User: Which surface does this 71-residue minibinder cover on its target, the sea anemone protein EKC/KEOPS complex subunit TPRKB-like isoform X1?

The target, possibly a single domain: MAEQEEISVYQLENSTEHCVALSLFVDITNSPEIRKLVMEGRIEATFLKPSMIADPFQVVLAAHKALHLSKLQKTKTKTLHSEIIFNLSPTNNITDSFKKFGLSENDTTLLLAVITTGDGVEKMRAISQHVKGRQVPISNLKTLADQQAIKKVYKIQDCELKVSSLTESVICRMATKDVL

The starting binder: MSSVLERLVERAKRRAKRIKESKDKKDYGRLKKEAKAELIFIYQLLEGERDRVADKLEELEEIIKEIGKRN

Structure prediction before any mutation:
Amino acid sequence: MAEQEEISVYQLENSTEHCVALSLFVDITNSPEIRKLVMEGRIEATFLKPSMIADPFQVVLAAHKALHLSKLQKTKTKTLHSEIIFNLSPTNNITDSFKKFGLSENDTTLLLAVITTGDGVEKMRAISQHVKGRQVPISNLKTLADQQAIKKVYKIQDCELKVSSLTESVICRMATKDVL
Amino acid sequence: MSSVLERLVERAKRRAKRIKESKDKKDYGRLKKEAKAELIFIYQLLEGERDRVADKLEELEEIIKEIGKRN
């Protein structure tokens, strides 16, 4: 079914009305144009580097945390979509978080995330019209993720990986950033 | 258990168990500290959800009490 191969939708239990839609693109030719639209506030979505995402759950958790903090009026960034980027990061440096996880001008791949109260598929399709590239199944993240870059950014040692999967260690770093 | 919080709990529990049972004790102290911190974070999120449910239960209890008075 097309929605299972191209658009993944996750319900968020901390809001009866919100979902997160994810879509993965390759061979993108217009990343500078996309970045401009986002910076101008014309697109309400999160534009991520697939190389930094090993498991879609990273994004779903980051969105869950963003809604949680928004309800408490404790977000650190201006929008839910920018908050997702910040929550993916293992540090509290907002600028560094956007640099390491957000789409750059030279990127040719994109993981698009939309947090919305409406129909996640319809919203994703509308936003995807701005992306000049090829939409592929979310399962392709496994081949696009750069494990060495992820290890470096999250400071994950090879010895840790004897007892933890890469994604488990990433989730741990995301979870502990406000506690440690 | 299919929710975000349930998945988070299950992932964290499995990781903590593997750390405790590991024969390789290199970095054991650091990994144990981080696993504990992760579980504390999860507990805080779960506690927040419990408080929201508790508020709604109190609301329902008041309604039930008022219906009983109009018997």

Model: Its first two helices cover a mostly helical face, with the target's Phe57, Leu61 and His64 on one side and Cys172, Ala175 and Val179 on the other. Charged target residues, including Asp55, Glu160, Glu168 and Arg173, lie around them. All structures and binding outcomes here are computed predictions, not laboratory measurements.

User: How would binding shift with methionine in place of the binder's Arg7?

Model: It would probably not shift. In the first helix, either side chain rests against the target's Phe57, suggesting that a long hydrocarbon stretch is enough for this contact. Arg7 stays.

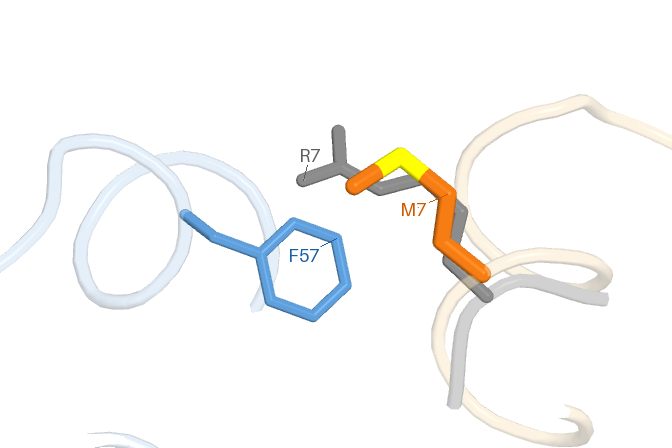
Methionine replacing Arg7 near the target's Phe57, with the old side chain gray, the new one orange and target residues blue. The close-ups each come from a single predicted structure, whose polar contacts are dashed; only those that persist from model to model count as bonds in the text.

User: Would you expect lysine in place of Phe41 to destabilise the complex?

Model: No, stability likely stays the same. This second-helix position trades contact with the target's Ala175 for Val179, while the binder's Leu45 leaves the target's His68. Lysine's carbon chain may partly stand in for the ring. The mutation is not kept.

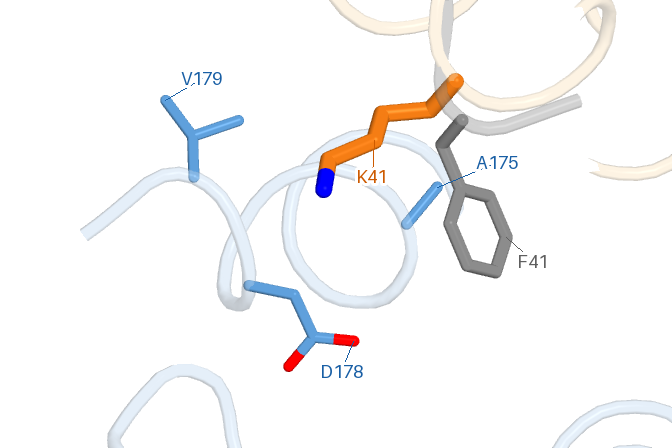
Lysine replacing Phe41, with the target's Ala175, Asp178 and Val179.

User: True or false: threonine in place of Ala37 strengthens binding.

Model: False; predicted binding is essentially unchanged. From the second helix, threonine meets the target's Thr176, Val179 and Leu180, just as alanine does. The extra bulk seems tolerated but unrewarded, so Ala37 remains.

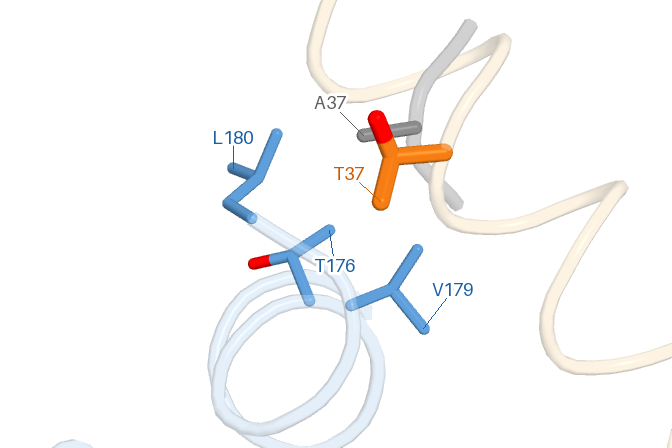
Threonine replacing Ala37, with the target's Thr176, Val179 and Leu180.

User: Does methionine in place of Arg30 give the target a stronger partner than the running best?

Model: No, an equivalent one is predicted. In the second helix, Arg30 forms a salt bridge with the target's Glu160 but also sits near its positive Arg173. Methionine makes no lasting contact, so losing both attraction and repulsion may cancel out. The starting design is still the running best.

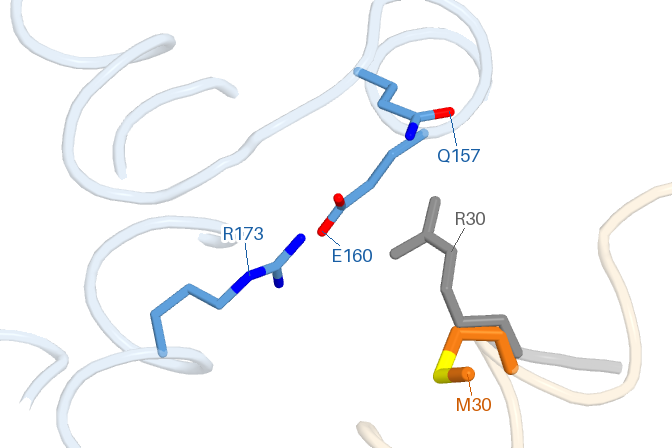
Methionine replacing Arg30, with the target's Gln157, Glu160 and Arg173.

User: What happens to binding with lysine in place of Ser3?

Model: It would probably strengthen greatly, and this mutant becomes the running best. At the start of the first helix, serine touches the target's Glu13, whereas lysine has no steady partner. Elsewhere, the binder's Arg7 gains a salt bridge to the target's Asp55, its Glu38 reaches Ala175, and its Asp27 leaves Cys159. The benefit may be indirect, as lysine's own contacts do not explain it.

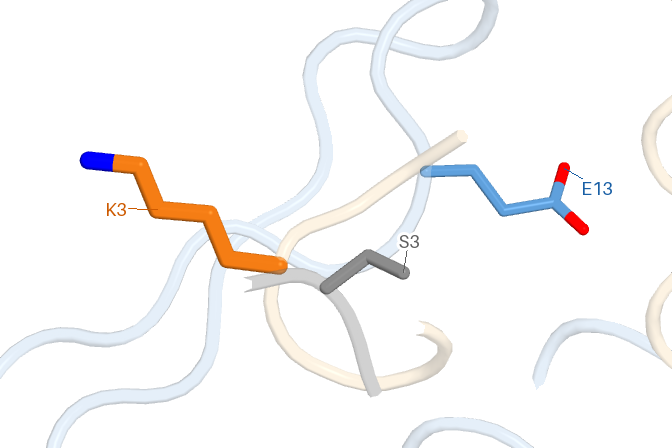
Lysine replacing Ser3, with the target's Glu13.

User: Would valine in place of Ala37 destabilise the complex?

Model: Yes, it is likely destabilised severely, and the binder can no longer be placed reliably. Alanine sits against the target's Thr176, Val179 and Leu180. Valine might crowd them, but similarly sized threonine is tolerated in the starting design, so size alone is not a sufficient explanation. Ala37 stays.

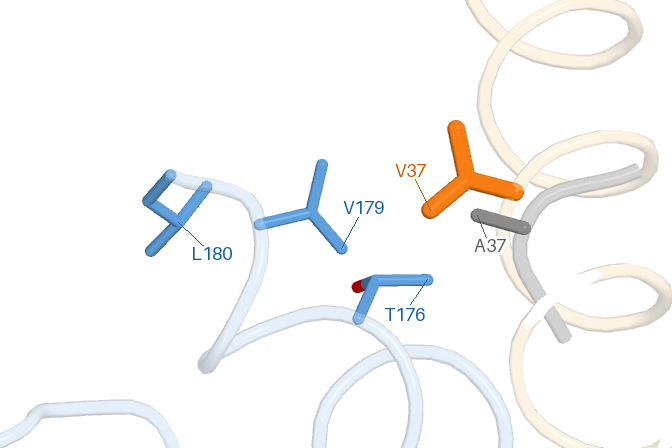
Valine replacing Ala37, with the target's Thr176, Val179 and Leu180.

User: True or false: aspartate in place of Gln44 strengthens binding.

Model: True, predicted binding improves. Late in the second helix, glutamine only grazes the target's His68 and Val179, while aspartate hydrogen-bonds to His68. The binder's Leu45 also reaches the target's His64. A short, acidic hydrogen-bond acceptor plausibly suits the neighbouring histidine, and Asp44 joins the running best.

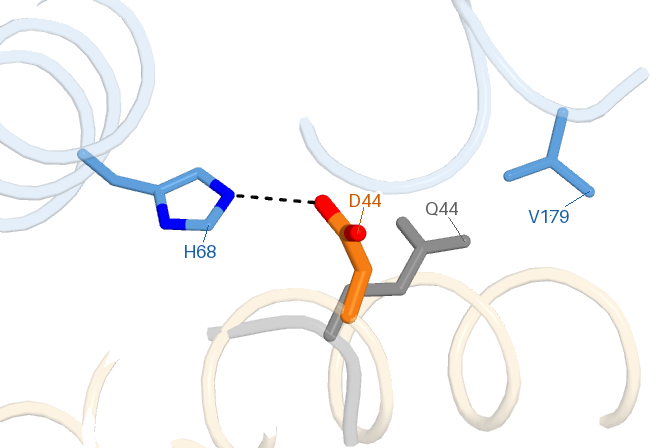
Aspartate replacing Gln44, with the target's His68 and Val179.

User: Does glutamine in place of Glu34 make a stronger partner than the running best?

Model: No, the prediction is a weaker one. This second-helix glutamate forms a salt bridge with the target's Arg173, despite lying near its negative Glu160. Glutamine merely brushes both, and the binder's Ile40 loses the target's Val179. The attraction seems to outweigh the repulsion, so Glu34 is retained.

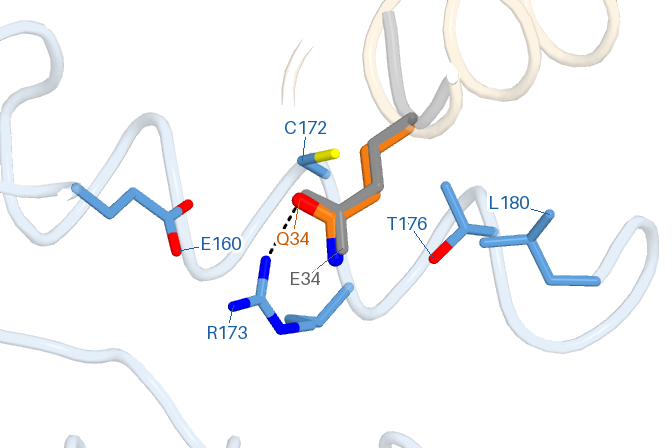
Glutamine replacing Glu34, with the target's Glu160, Cys172, Arg173, Thr176 and Leu180.

User: How would binding respond to glutamate in place of Arg18?

Model: It would likely weaken sharply, with no dependable bound arrangement emerging. From the first helix, arginine lies against the target's Val163, hydrogen-bonds to its backbone and forms a salt bridge with Glu168. Glutamate cannot donate that hydrogen bond and would presumably repel Glu168. Arg18 stays.

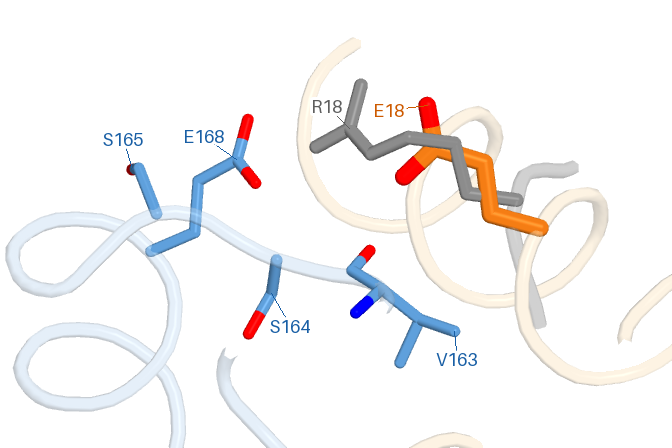
Glutamate replacing Arg18, with the target's Val163, Ser164, Ser165 and Glu168.

User: Would you expect tyrosine in place of Glu38 to destabilise the complex?

Model: No, it is likely stabilised, making this the running best. In the second helix, glutamate contacts the target's Cys172; tyrosine covers Ala175 as well, and its ring may better suit these largely nonpolar residues. The target's Glu168 also switches its salt bridge from the binder's Arg18 to Arg11. The improvement comes despite losing the binder's Arg7 bridge to Asp55 and its Asp44 hydrogen bond to His68.

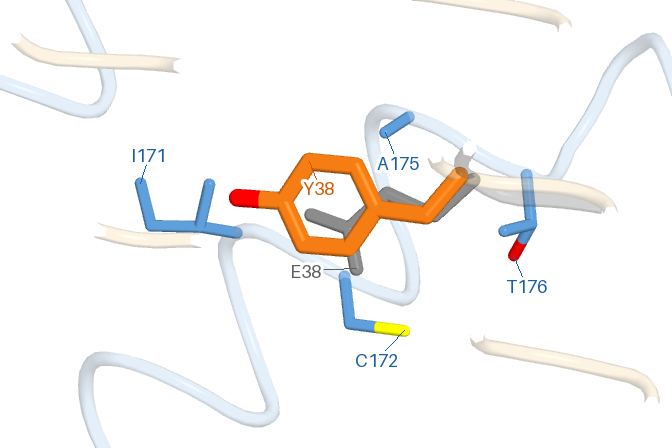
Tyrosine replacing Glu38, with the target's Ile171, Cys172, Ala175 and Thr176.

User: True or false: phenylalanine in place of that Tyr38 strengthens binding.

Model: False; binding is predicted to get weaker. Without the hydroxyl, the ring keeps the target's Ala175 but exchanges Cys172 for Ile171, and the Glu168 salt bridge reverts to the binder's Arg18. The hydroxyl may help position the ring, although no hydrogen bond from it to the target appears. Tyr38 is kept.

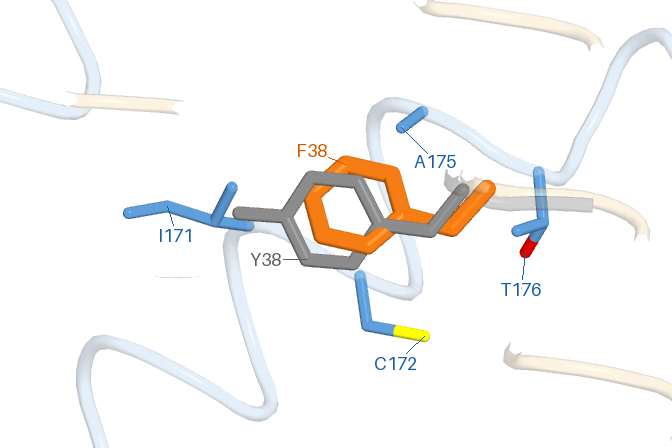
Phenylalanine replacing Tyr38, with the target's Ile171, Cys172, Ala175 and Thr176.

User: Could tyrosine in place of Glu47 give the target a stronger partner?

Model: No, a much weaker one is expected. Both residues touch the target's His68 from the loop after the second helix. The binder's Arg11 cedes its bridge with the target's Glu168 to Arg18, while backbone hydrogen bonds form to the target's Glu13. These shifts do not clearly account for so large a loss. Glu47 remains.

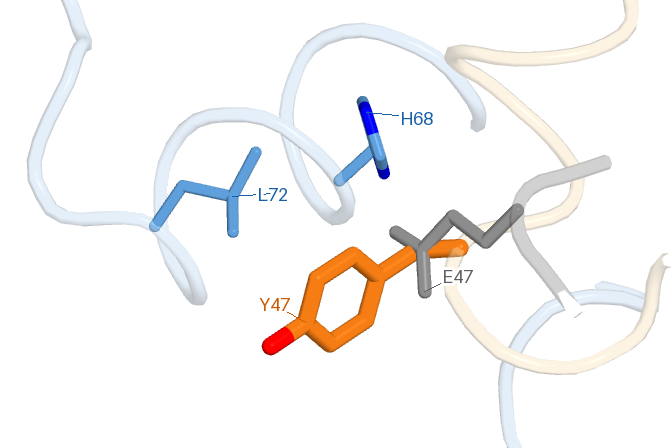
Tyrosine replacing Glu47, with the target's His68 and Leu72.

User: How would binding shift with glutamate in place of Leu5?

Model: It would probably strengthen greatly. Leucine, early in the first helix, simply leans on the target's His64. Glutamate preserves that contact and adds a hydrogen bond, apparently making better use of the polar ring. The binder's Leu45 also meets His64, and its Asp27 regains the target's Cys159, though its Ile19 leaves Val163. This mutant is now the running best.

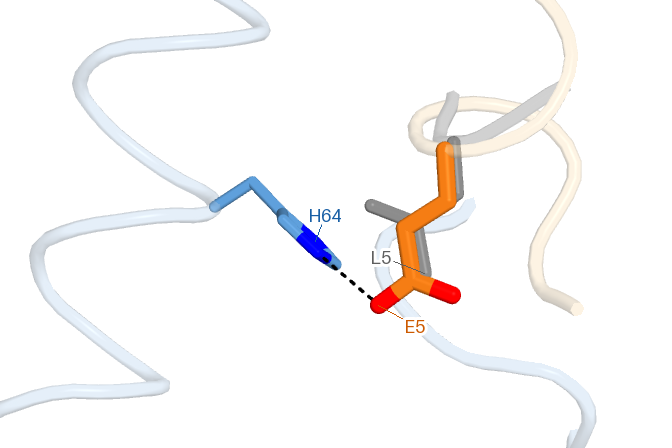
Glutamate replacing Leu5, with the target's His64.

User: Would alanine in place of Leu39 destabilise the complex?

Model: Yes, probably by a wide margin. Neither side chain holds a contact with the target, though the backbone hydrogen bond that the binder's Asp44 now makes with the target's His68 disappears. Leucine may support the binder's own fold and keep the second helix in place. Leu39 stays.

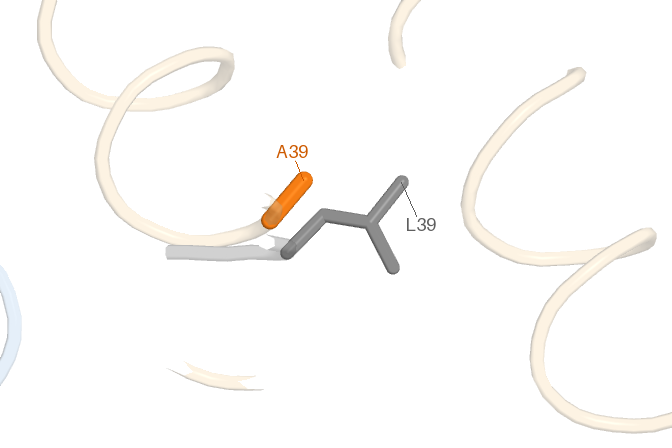
Alanine replacing Leu39, with no target residue near enough to draw.

User: True or false: tryptophan in place of Phe41 strengthens binding.

Model: False; predicted binding gets far weaker. In the running best, phenylalanine nestles against the target's Leu61, Lys65 and Ala175. Tryptophan keeps these, reaches Val179 and hydrogen-bonds to the Ala175 backbone, but the binder's Asp44 loses its backbone bond to His68. Despite the added contacts, the larger ring may nudge the helix out of position. Phe41 is retained.

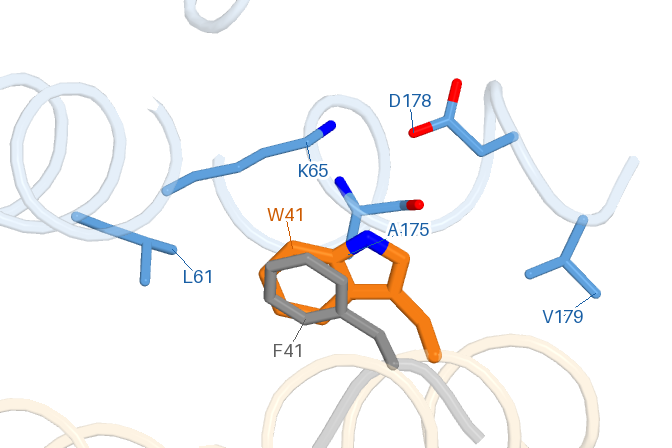
Tryptophan replacing Phe41, with the target's Leu61, Lys65, Ala175, Asp178 and Val179.

User: Does isoleucine in place of Phe41 make a stronger partner than the running best?

Model: No, the prediction is a much weaker one. Isoleucine touches the target's Ala175 and Val179 but misses Leu61 and Lys65. Backbone hydrogen bonds from the binder's Asp44 and Ser2, to the target's His68 and Asn14 respectively, also go. Phenylalanine stays, seemingly for its fit. Lysine's tolerance in the starting design may reflect that Phe41 does not yet engage Leu61 and Lys65 there.

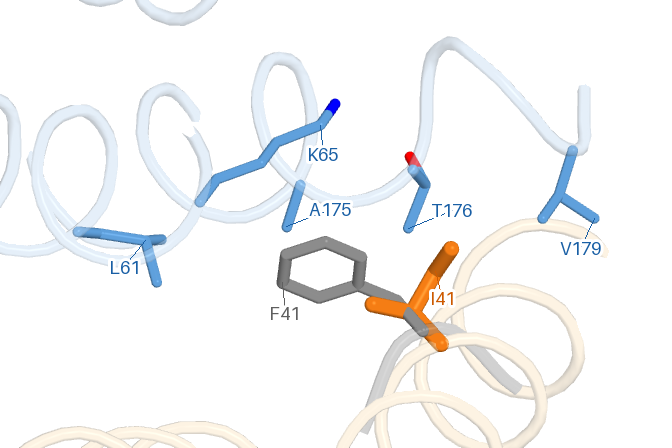
Isoleucine replacing Phe41, with the target's Leu61, Lys65, Ala175, Thr176 and Val179.

User: What would tyrosine in place of Leu8 do to binding?

Model: It would likely weaken it greatly. This first-helix leucine sits against the target's Phe57 and Leu61. Tyrosine keeps both and adds contact and a hydrogen bond with His64, so the contacts alone do not explain the drop. Its bulky, polar-tipped ring may fit this hydrophobic patch poorly. Leu8 stays.

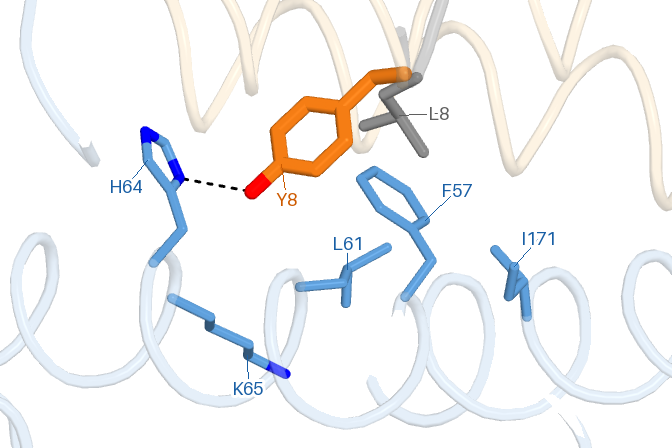
Tyrosine replacing Leu8, with the target's Phe57, Leu61, His64, Lys65 and Ile171.

User: Which design is best overall, and what does this target want?

Model: The best carries lysine in place of Ser3, glutamate in place of Leu5, tyrosine in place of Glu38 and aspartate in place of Gln44. It is predicted to bind far better than the starting design, with a confidently modelled interface.

Its sequence: MSKVEERLVERAKRRAKRIKESKDKKDYGRLKKEAKAYLIFIYDLLEGERDRVADKLEELEEIIKEIGKRN

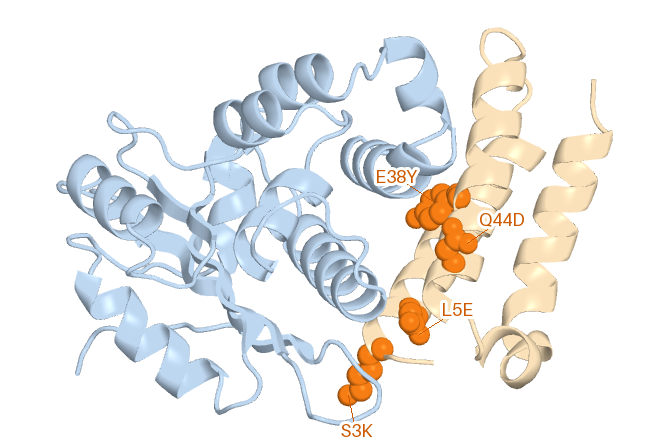
The final complex, with the target pale blue, the binder pale orange and side chains that differ from the start as orange spheres.

The predictions favor a hydrophobic centre with well-matched shapes. The binder's Leu8 sits against the target's Phe57 and Leu61, its Phe41 against Leu61, Lys65 and Ala175, its Tyr38 over Cys172 and Ala175, and its small Ala37 beside Thr176, Val179 and Leu180.

Around that centre, they favor acidic binder residues near the target's basic ones and histidines: Glu5 by His64, Asp44 by His68 and Glu34 by Arg173. Arginine suits binder position 18, near the target's Glu168. The binder's Arg11 and Arg15 also pair with acidic target residues, though neither is tested by mutation. Lys3 and Leu39 are favored even without steady target contacts.

The predictions argue against reversing the charge at binder position 18, neutralising 34, trimming 39 or removing the hydroxyl at 38. They also disfavor valine at 37, tyrosine at 8 or 47, and tryptophan or isoleucine at 41. Extra contacts from a larger side chain do not by themselves mean stronger predicted binding.